# A helical minibinder against a carp cystatin domain-containing protein

A phenylalanine on one of the target's strands is the landmark of this site, an aromatic ring among mostly polar and charged neighbours. The site also takes in a helix rich in leucine and arginine. The target was a cystatin domain-containing protein from the common carp, Cyprinus carpio, and the sequence used may cover just one domain.

Target sequence: MIMSRRRRSSSSAQLERQPLLLLLVNLRISRTMGGSNSSTAVMSDWSPVKPVTPEVKRMCLEMKSQVEESAGVNFAVYIPVDFISTNECGINYTYVIKVDVGGETCVHVKIFQAAGGERNVQDTRYPKSNSDPLFPF

Starting binder: SMLEFYRRQLRLYRQAAEVIEAEPMSAEERRQEFEILLRLAENKRRMIMRSARKARNPRVRRELEELIEEAREIIEDIRRRIRRNQ

Backbone model:
């Protein structure tokens, strides 16, 4: 009675709609919670600098070729170390990530992640020193 | 590609506006959701503008400029919906 509901074809249709549902849910959350201050309801403050999590590291590693294209350099050493982030409405995350590329040198990378998880490298700053602070750009 | 990424984002905002318009809610609630969507759309248009300034390929730059105009139309449509729900 319970076993025949596992169909894969309906999963792909739901995945195509998932970004819209996430957006709409988060608009309603923002409307409900932010009635007194509309700026706070839309955009978060930038986080403090934190060590990369496994998910941020994986994202940054997966995007390496786009980072290299943006910076105009191929990196033999490419080690994500720290990041800051912000979001709009609990979706639409922006990450600025410090990546050690060897020789006391870093690239700072800006990645946008939309509702539903789609990602795009928006900009890079290279070369940076290991001692340069990680700021929003 | 960056162009396909932005095209999907703008389609998403059009779809969101249609759903907000169609759902049963008060005019004040609907207006507030449109105001939040408007800010997301305005930020997206600024993102596309930054990308267009950096684009080296003239054909890519022209397509990004077309998306900037499309985003403006979406923003104006959302603004009209807000005015109707005052």
């Amino acid at each position: 009675m319970i076993m025949s509901r596992r169909r894969r074809s309906s999963s792909s249709a739901q995945l195509e709609r998932q970004p819209l549902l996430l957006l709409l849910v988060n608009l309603r959350i923002s409307r409900t919670m932010g009635g007194s201050n509309s700026s706070t309801a839309v955009m978060s403050d930038w986080s403090p600098v934190k060590p990369v999590t496994p998910e941020v590291k994986r994202m940054c590693l997966e995007m390496k070729s786009q980072v290299e294209e943006s910076a105009g350099v191929n990196f033999a050493v490419y080690i994500p170390v720290d990041f800051i982030s912000t979001n709009e409405c609990g979706i639409n995350y922006t990450y600025v990530i410090k990546v050690d590329v060897g020789g006391e040198t870093c690239v700072h990378v800006k990645i946008f992640q939309a509702a539903g998880g789609e990602r795009n490298v928006q900009d890079t700053r290279y070369p940076k020193s290991n001692s340069d602070p990680l700021f929003p750009f | 590609s960056m162009l396909e990424f932005y095209r999907r984002q703008l389609r998403l905002y059009r779809q969101a506006a249609e759903v907000i318009e169609a759902e049963p809610m008060s005019a004040e609630e609907r207006r507030q959701e449109f105001e939040i969507l408007l800010r997301l759309a305005e930020n997206k248009r600024r993102m596309i503008m930054r990308s267009a300034r950096k684009a080296r390929n003239p054909r890519v730059r022209r397509e990004l400029e077309e998306l900037i105009e499309e985003a403006r139309e979406i923003i104006e449509d959302i603004r009209r919906r807000i005015r109707r729900n005052q």

Every structure and binding outcome here was computed, and none has experimental support.

The binder had 86 residues in three helices. Helix 1 reached from the target's strands, around Phe112, to its helical Leu20, Leu23 and Leu24. Helix 2 ran from the target's Leu27 and Arg31, past Glu88, to Asp123. Each variant made one substitution in the working design, meaning the best binder so far, and was compared with it.

## The middle of helix 2

I'd call leucine in place of Met47 a heavy loser for predicted binding. The methionine had rested against the target's Phe112 and Gln122, but with leucine the binder could no longer be placed confidently on the target. The two side chains are similar in bulk and both nonpolar, so I suspect shape: unbranched methionine can bend around a ring where a forked leucine may not fit. Met47 stayed.

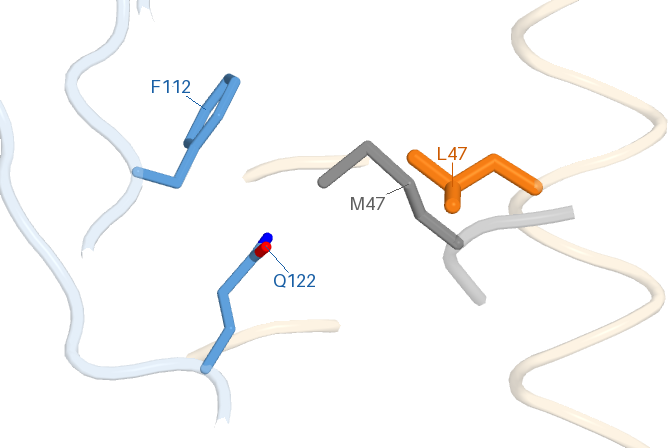
Leucine in place of Met47 beside the target's Phe112 and Gln122, with the old side chain gray, the new one orange and target residues blue. In every panel, a dashed line is a polar contact in that particular model; the text counts only contacts that most of the models share.

With valine in place of Leu37, also on helix 2, predicted binding weakened drastically. The leucine had lain against the target's Leu27, and this variant too gave no trustworthy model of the complex. Valine is a carbon shorter and less comfortable in a helix, so lost reach or a disturbed helix could be responsible. The starting sequence remained the working design.

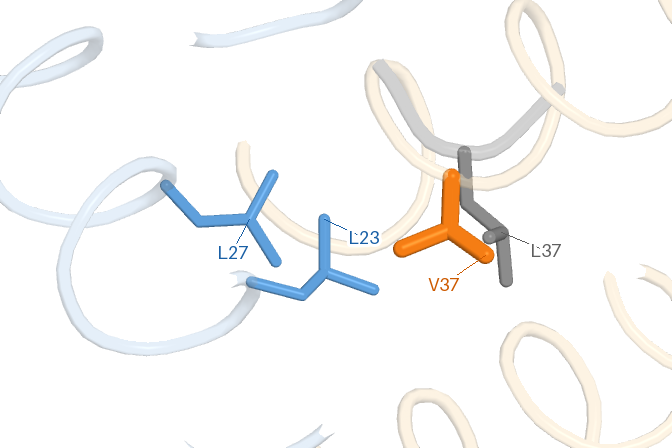
Valine in place of Leu37, with the target's Leu23 and Leu27.

## Helix 1 and helix 3

As for arginine in place of Gln15 on helix 1, the binder was predicted to bind better, and the substitution was carried forward. Both side chains leaned on the target's Leu20. Elsewhere, the binder's Leu40 picked up the target's Ile91, while its Phe5 and Arg39 let go of the target's Ala114 and Val42, respectively. Arginine's long stem can cover a leucine while its tip stays in water, but with the same partner before and after, the cause of the gain was unclear.

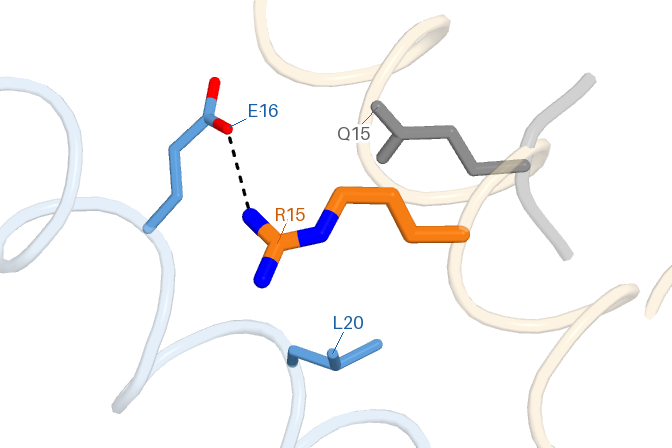
Arginine in place of Gln15, with the target's Glu16 and Leu20.

Aspartate in place of Glu70, on helix 3, brought no real change in predicted binding and was not kept. Neither residue had a lasting contact with the target, and the substitution shortened the side chain while preserving its charge.

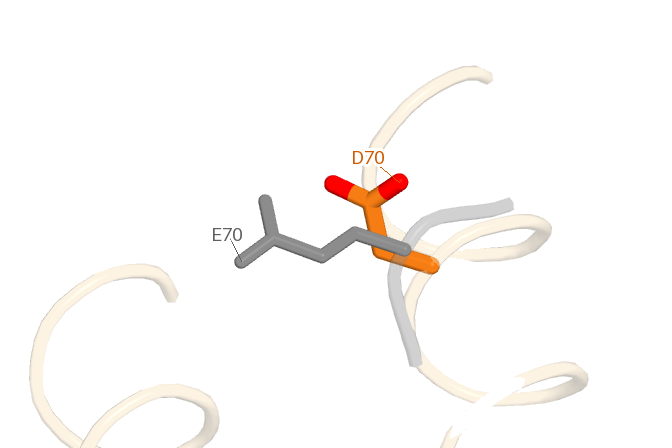
Aspartate in place of Glu70, with no target residue near enough to draw.

## The target's Phe112 patch and arginine pair

I'd call threonine in place of Phe5, early in helix 1, a serious loser for predicted binding. The ring had spread over the target's Phe112, Glu118, Arg119 and Asn120. Threonine still touched Phe112 and hydrogen-bonded to Glu118, but left the other two. The binder's Tyr6 also lost its hydrogen bond to the target's Gln122, and its Glu29 came away from the target's Arg31.

There were gains, with the binder's Gln9 reaching Phe112 and its Lys44 forming a salt bridge to the target's Glu88. Apparently these could not replace a broad aromatic surface, and Phe5 stayed.

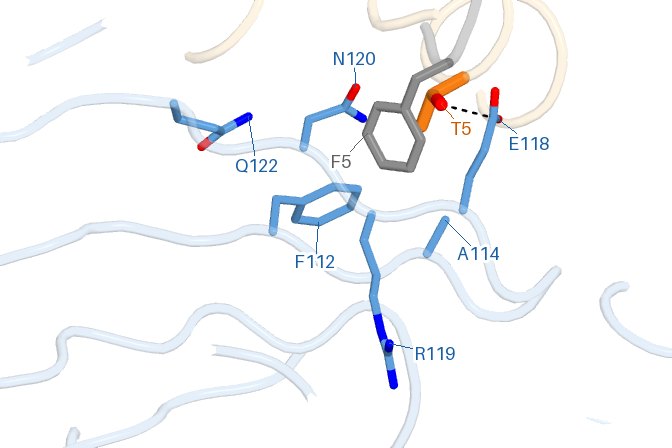
Threonine in place of Phe5, among the target's Phe112, Ala114, Glu118, Arg119, Asn120 and Gln122.

With threonine in place of Glu33, on helix 2, predicted binding improved. The glutamate had formed salt bridges with the target's Arg28 and Arg31. Threonine gave those up, touching the target's Leu27 and hydrogen-bonding to Arg31 instead. The binder's Tyr13, Ile36 and Arg39 also gained contacts with the target's Asn92, Cys89 and Val42, respectively, the first a hydrogen bond.

Salt bridges must repay the cost of stripping water from their charges. My reading is that a small, uncharged side chain suited this meeting of leucine and arginine, while the binder's Glu23 and Glu29 still paired with the arginines. Thr33 joined Arg15 in the working design.

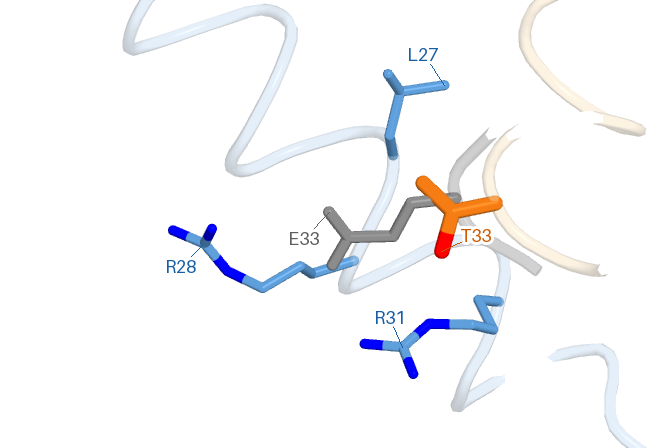
Threonine in place of Glu33, with the target's Leu27, Arg28 and Arg31.

## The ends of the binder chain

As for arginine in place of Glu4, the binder was predicted to bind far worse, and the variant was dropped. Neither residue held on to the target, yet the binder lost its Tyr13 hydrogen bond and Ile36's contact with the target's Cys89, and its Lys54 no longer packed against the target's Asp123. The contacts hardly explained so large a fall. Possibly the charge reversal unsettled helix 1, since acidic residues tend to stabilize the start of a helix.

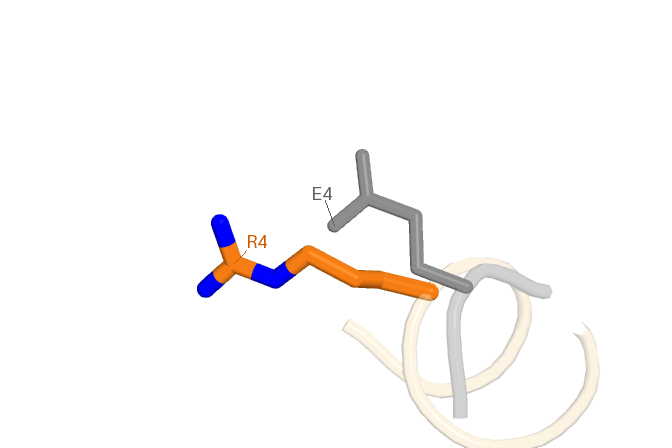
Arginine in place of Glu4, with no target residue close enough to show.

Asparagine in place of Met2 gave a worse predicted binder and was set aside. The methionine had only grazed the target's Asn120, Val121 and Gln122, whereas asparagine hydrogen-bonded to Asn120. Meanwhile the binder's Tyr13, Arg39 and Leu40 lost the target's Asn92, Val42 and Glu88, respectively. A hydrogen bond at an exposed chain end competes with water, so it may have been worth little.

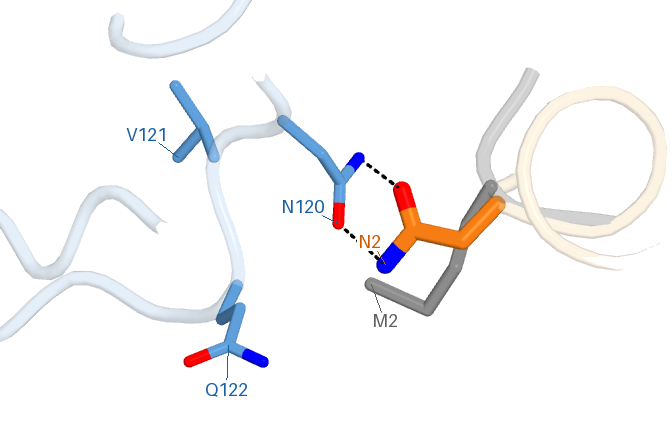
Asparagine in place of Met2, beside the target's Asn120, Val121 and Gln122.

I'd call alanine in place of Arg84, at the end of helix 3, a loser for predicted binding. Neither side chain engaged the target steadily, though the binder's Arg39 slipped off the target's Val42 and its Lys44 off Phe112. The contacts offered no direct explanation, and the arginine was retained.

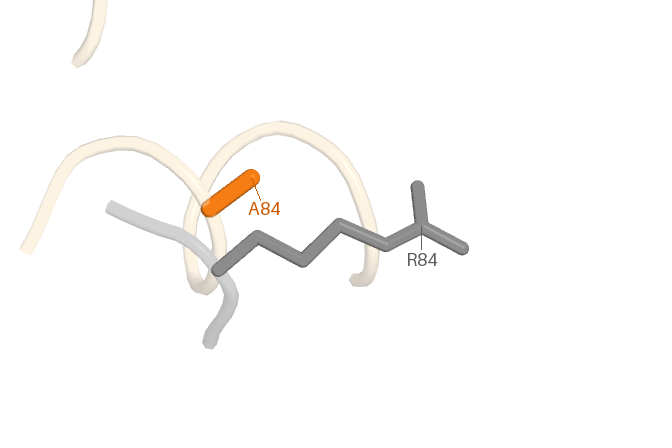
Alanine in place of Arg84, with no target residue within drawing range.

## Facing the target's Phe112 and Leu20

With methionine in place of Lys44, on helix 2, predicted binding improved. Both residues lay against the target's Phe112. The binder's Phe5 also gained contact with the target's Arg119 and its Gln9 hydrogen-bonded to the target's Glu118, although its Leu12 lost the target's Leu23. Methionine offers a flexible chain like lysine's without the charge, which probably made it easier to bury beside the ring. The working design now carried Arg15, Thr33 and Met44.

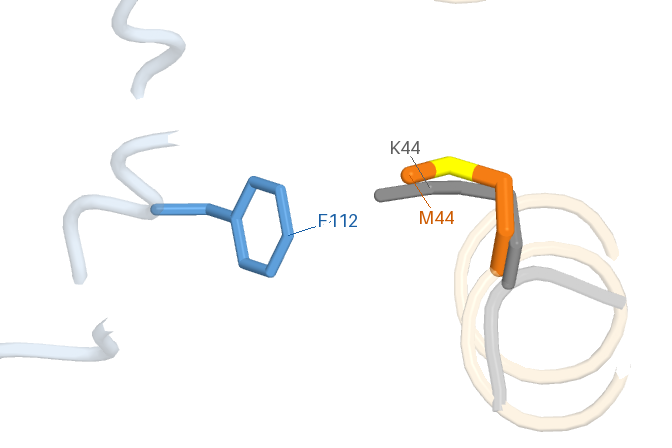
Methionine in place of Lys44, against the target's Phe112.

As for valine in place of Leu12, on helix 1, the binder was predicted to bind about as well as before. Valine kept the leucine's contacts with the target's Pro19 and Leu20 and added Leu23, while the binder's Arg11 met the target's Glu16. This nonpolar patch seemed to accommodate either size, but without a gain, Leu12 stayed.

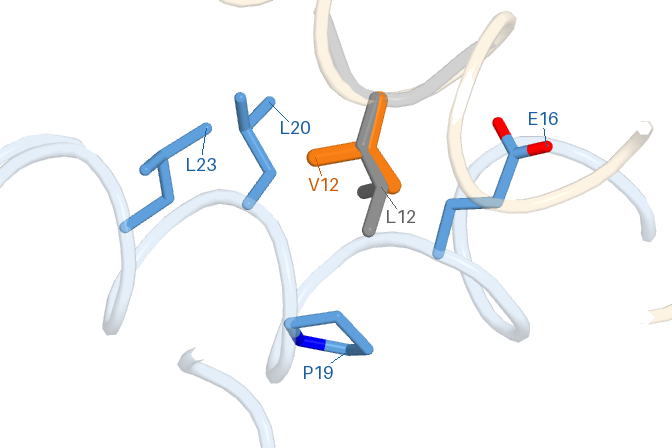
Valine in place of Leu12, with the old binder overlaid on the new pose and the target's Glu16, Pro19, Leu20 and Leu23 drawn.

Aspartate in place of Phe5 gave a much worse predicted binder and was discarded. Of the ring's partners on the target, Phe112, Glu118, Arg119 and Asn120, only Glu118 remained, now close to another negative charge. The binder's Gln9 reached the target's Ala114, but its Ile20 and Ile36 lost the target's Leu24 and Cys89. Repulsion may have contributed, though uncharged threonine had also fared badly, which points to the missing ring as the shared cause.

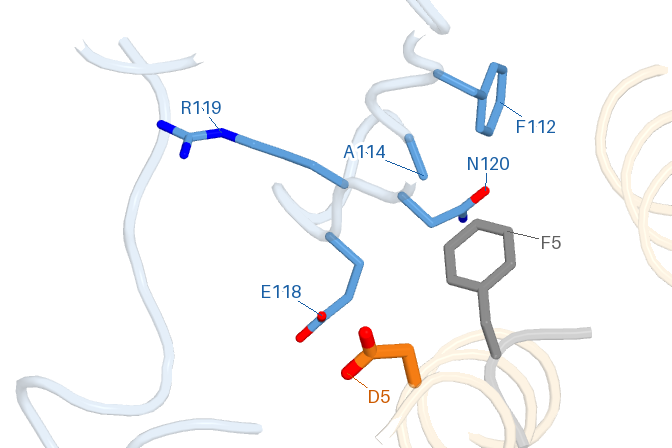
Aspartate in place of Phe5, with the target's Phe112, Ala114, Glu118, Arg119 and Asn120.

## Along helices 1 and 2

I'd call asparagine in place of Glu35, on helix 2, neutral for predicted binding. Neither side chain made a persistent contact with the target, so the lost charge presumably mattered little. Glu35 stayed.

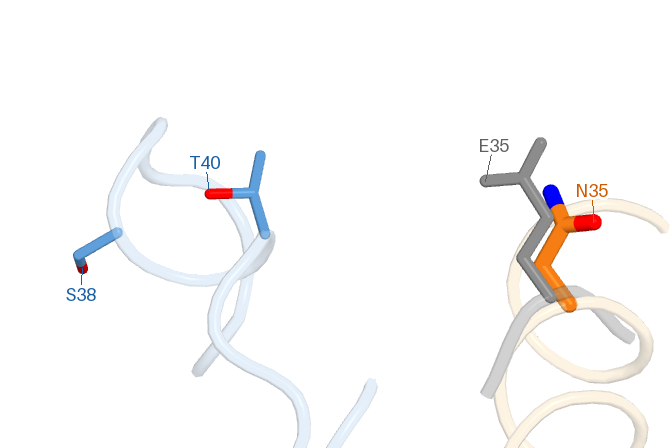
Asparagine in place of Glu35, near the target's Ser38 and Thr40.

With glutamate in place of Arg15, predicted binding was essentially unchanged, and the arginine was kept. Glutamate leaned on the target's Leu20 just as arginine had, while the binder's Phe5 lost the target's Arg119. Since opposite charges did about equally well, positive charge was unlikely to explain arginine's earlier advantage over glutamine.

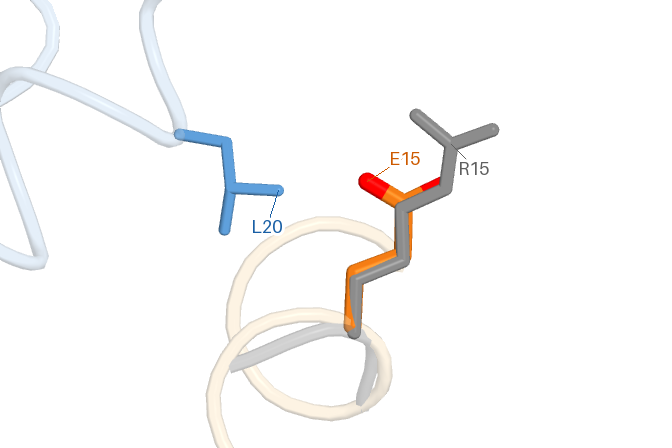
Glutamate in place of Arg15, beside the target's Leu20.

As for glutamine in place of Val19, late in helix 1, the binder was expected to bind about as well as before. Both residues touched the target's Leu24. Glutamine's methylenes could probably supply that contact while its amide stayed in water. The working design kept valine.

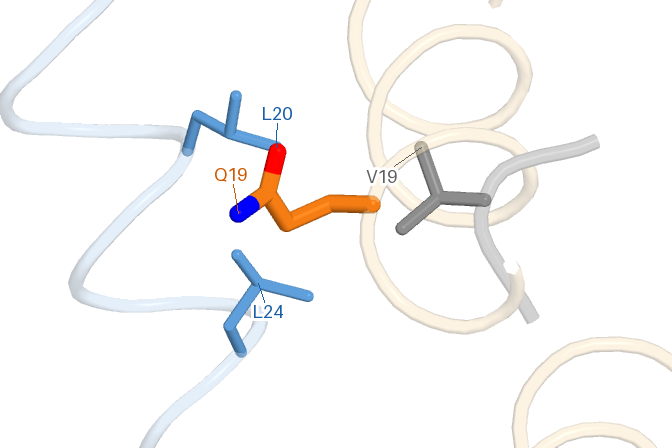
Glutamine in place of Val19, with the target's Leu20 and Leu24.

Asparagine in place of Met2, now in the design carrying Met44, made no appreciable difference to predicted binding and was not adopted. A hydrogen bond to the target's Asn120 again replaced glancing contacts, here with Asn120 and Val121. The binder's Phe5 and Arg8 lost packing against the target's Arg119 and Glu118, and its Lys54 lost a hydrogen bond to the backbone of the target's Gln122. The earlier penalty may have depended on the surrounding sequence, but the new bond brought no net benefit in either setting.

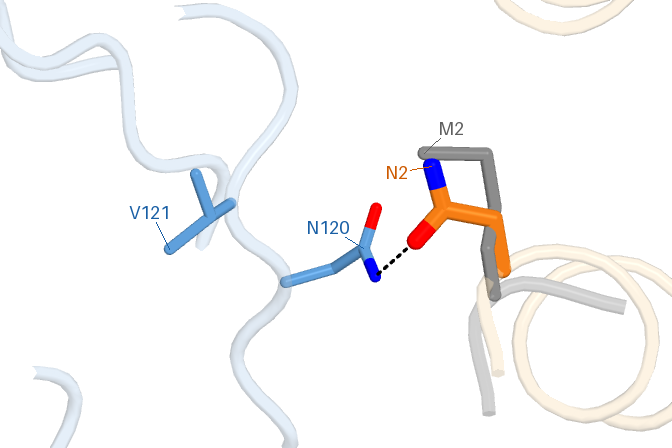
Asparagine in place of Met2, next to the target's Asn120 and Val121.

I'd call methionine in place of Arg39, on helix 2, neutral for predicted binding. Arginine had merely brushed the target's Ser39, Val42 and Glu88, whereas methionine settled against its Ala41, Glu88 and Cys89. The binder also gained contacts from Met2 to the target's Gln122 and from Leu40 to its Asn92, plus a salt bridge from Arg46 to its Glu88. However, the binder's Tyr13, Ile36 and Leu40 lost the target's Asn92, Cys89 and Glu88, respectively. The exchanges seemed to cancel, and Arg39 stayed.

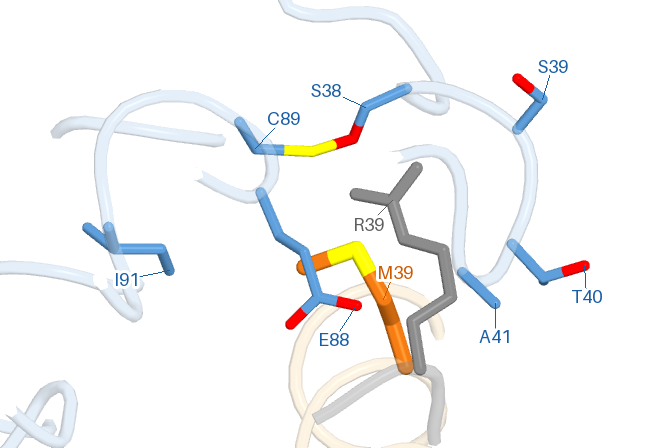
Methionine in place of Arg39, with the target's Ser38, Ser39, Thr40, Ala41, Glu88, Cys89 and Ile91.

## What this target wants from a binder

The best design overall carried Arg15, Thr33 and Met44. It had a confidently modelled interface and was predicted to bind far better than the starting binder.

Final binder: SMLEFYRRQLRLYRRAAEVIEAEPMSAEERRQTFEILLRLAENMRRMIMRSARKARNPRVRRELEELIEEAREIIEDIRRRIRRNQ

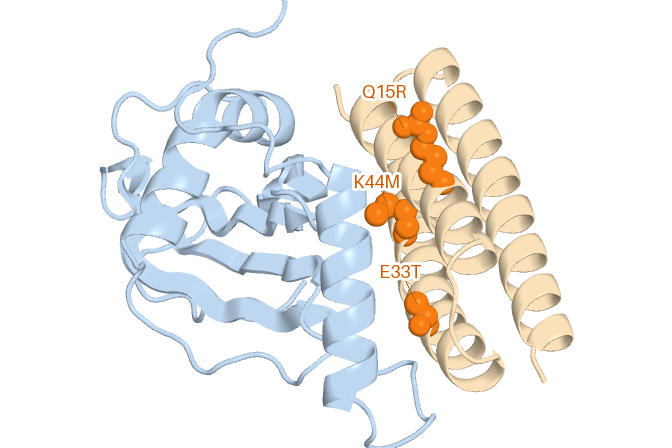
The whole final complex, with the target pale blue, the binder pale orange and the side chains that differ from the start as orange spheres.

The predictions favor surrounding the target's Phe112 with nonpolar side chains: an aromatic ring at binder position 5 and flexible methionines at 44 and 47. Against the target's Leu27, they favor a full-length leucine at 37 and a small, uncharged threonine at 33, even at the price of salt bridges. The binder's contacts with the target's Leu20 and Leu24 were more forgiving, accepting leucine or valine at 12, arginine or glutamate at 15, and valine or glutamine at 19.

Around these, the final model paired the binder's Arg8, Glu23, Glu29 and Lys54 with the target's Glu118, Arg28, Arg31 and Asp123, respectively, though none of those positions was varied.

The predictions argue against small polar or acidic residues at binder position 5, leucine at 47 and valine at 37. They also caution against treating positions outside the interface as free, since replacing the binder's Glu4 or Arg84 weakened modelled binding. Extra contacts at positions 2 and 39 brought no predicted gain, so a new contact is best weighed against what the rest of the interface gives up.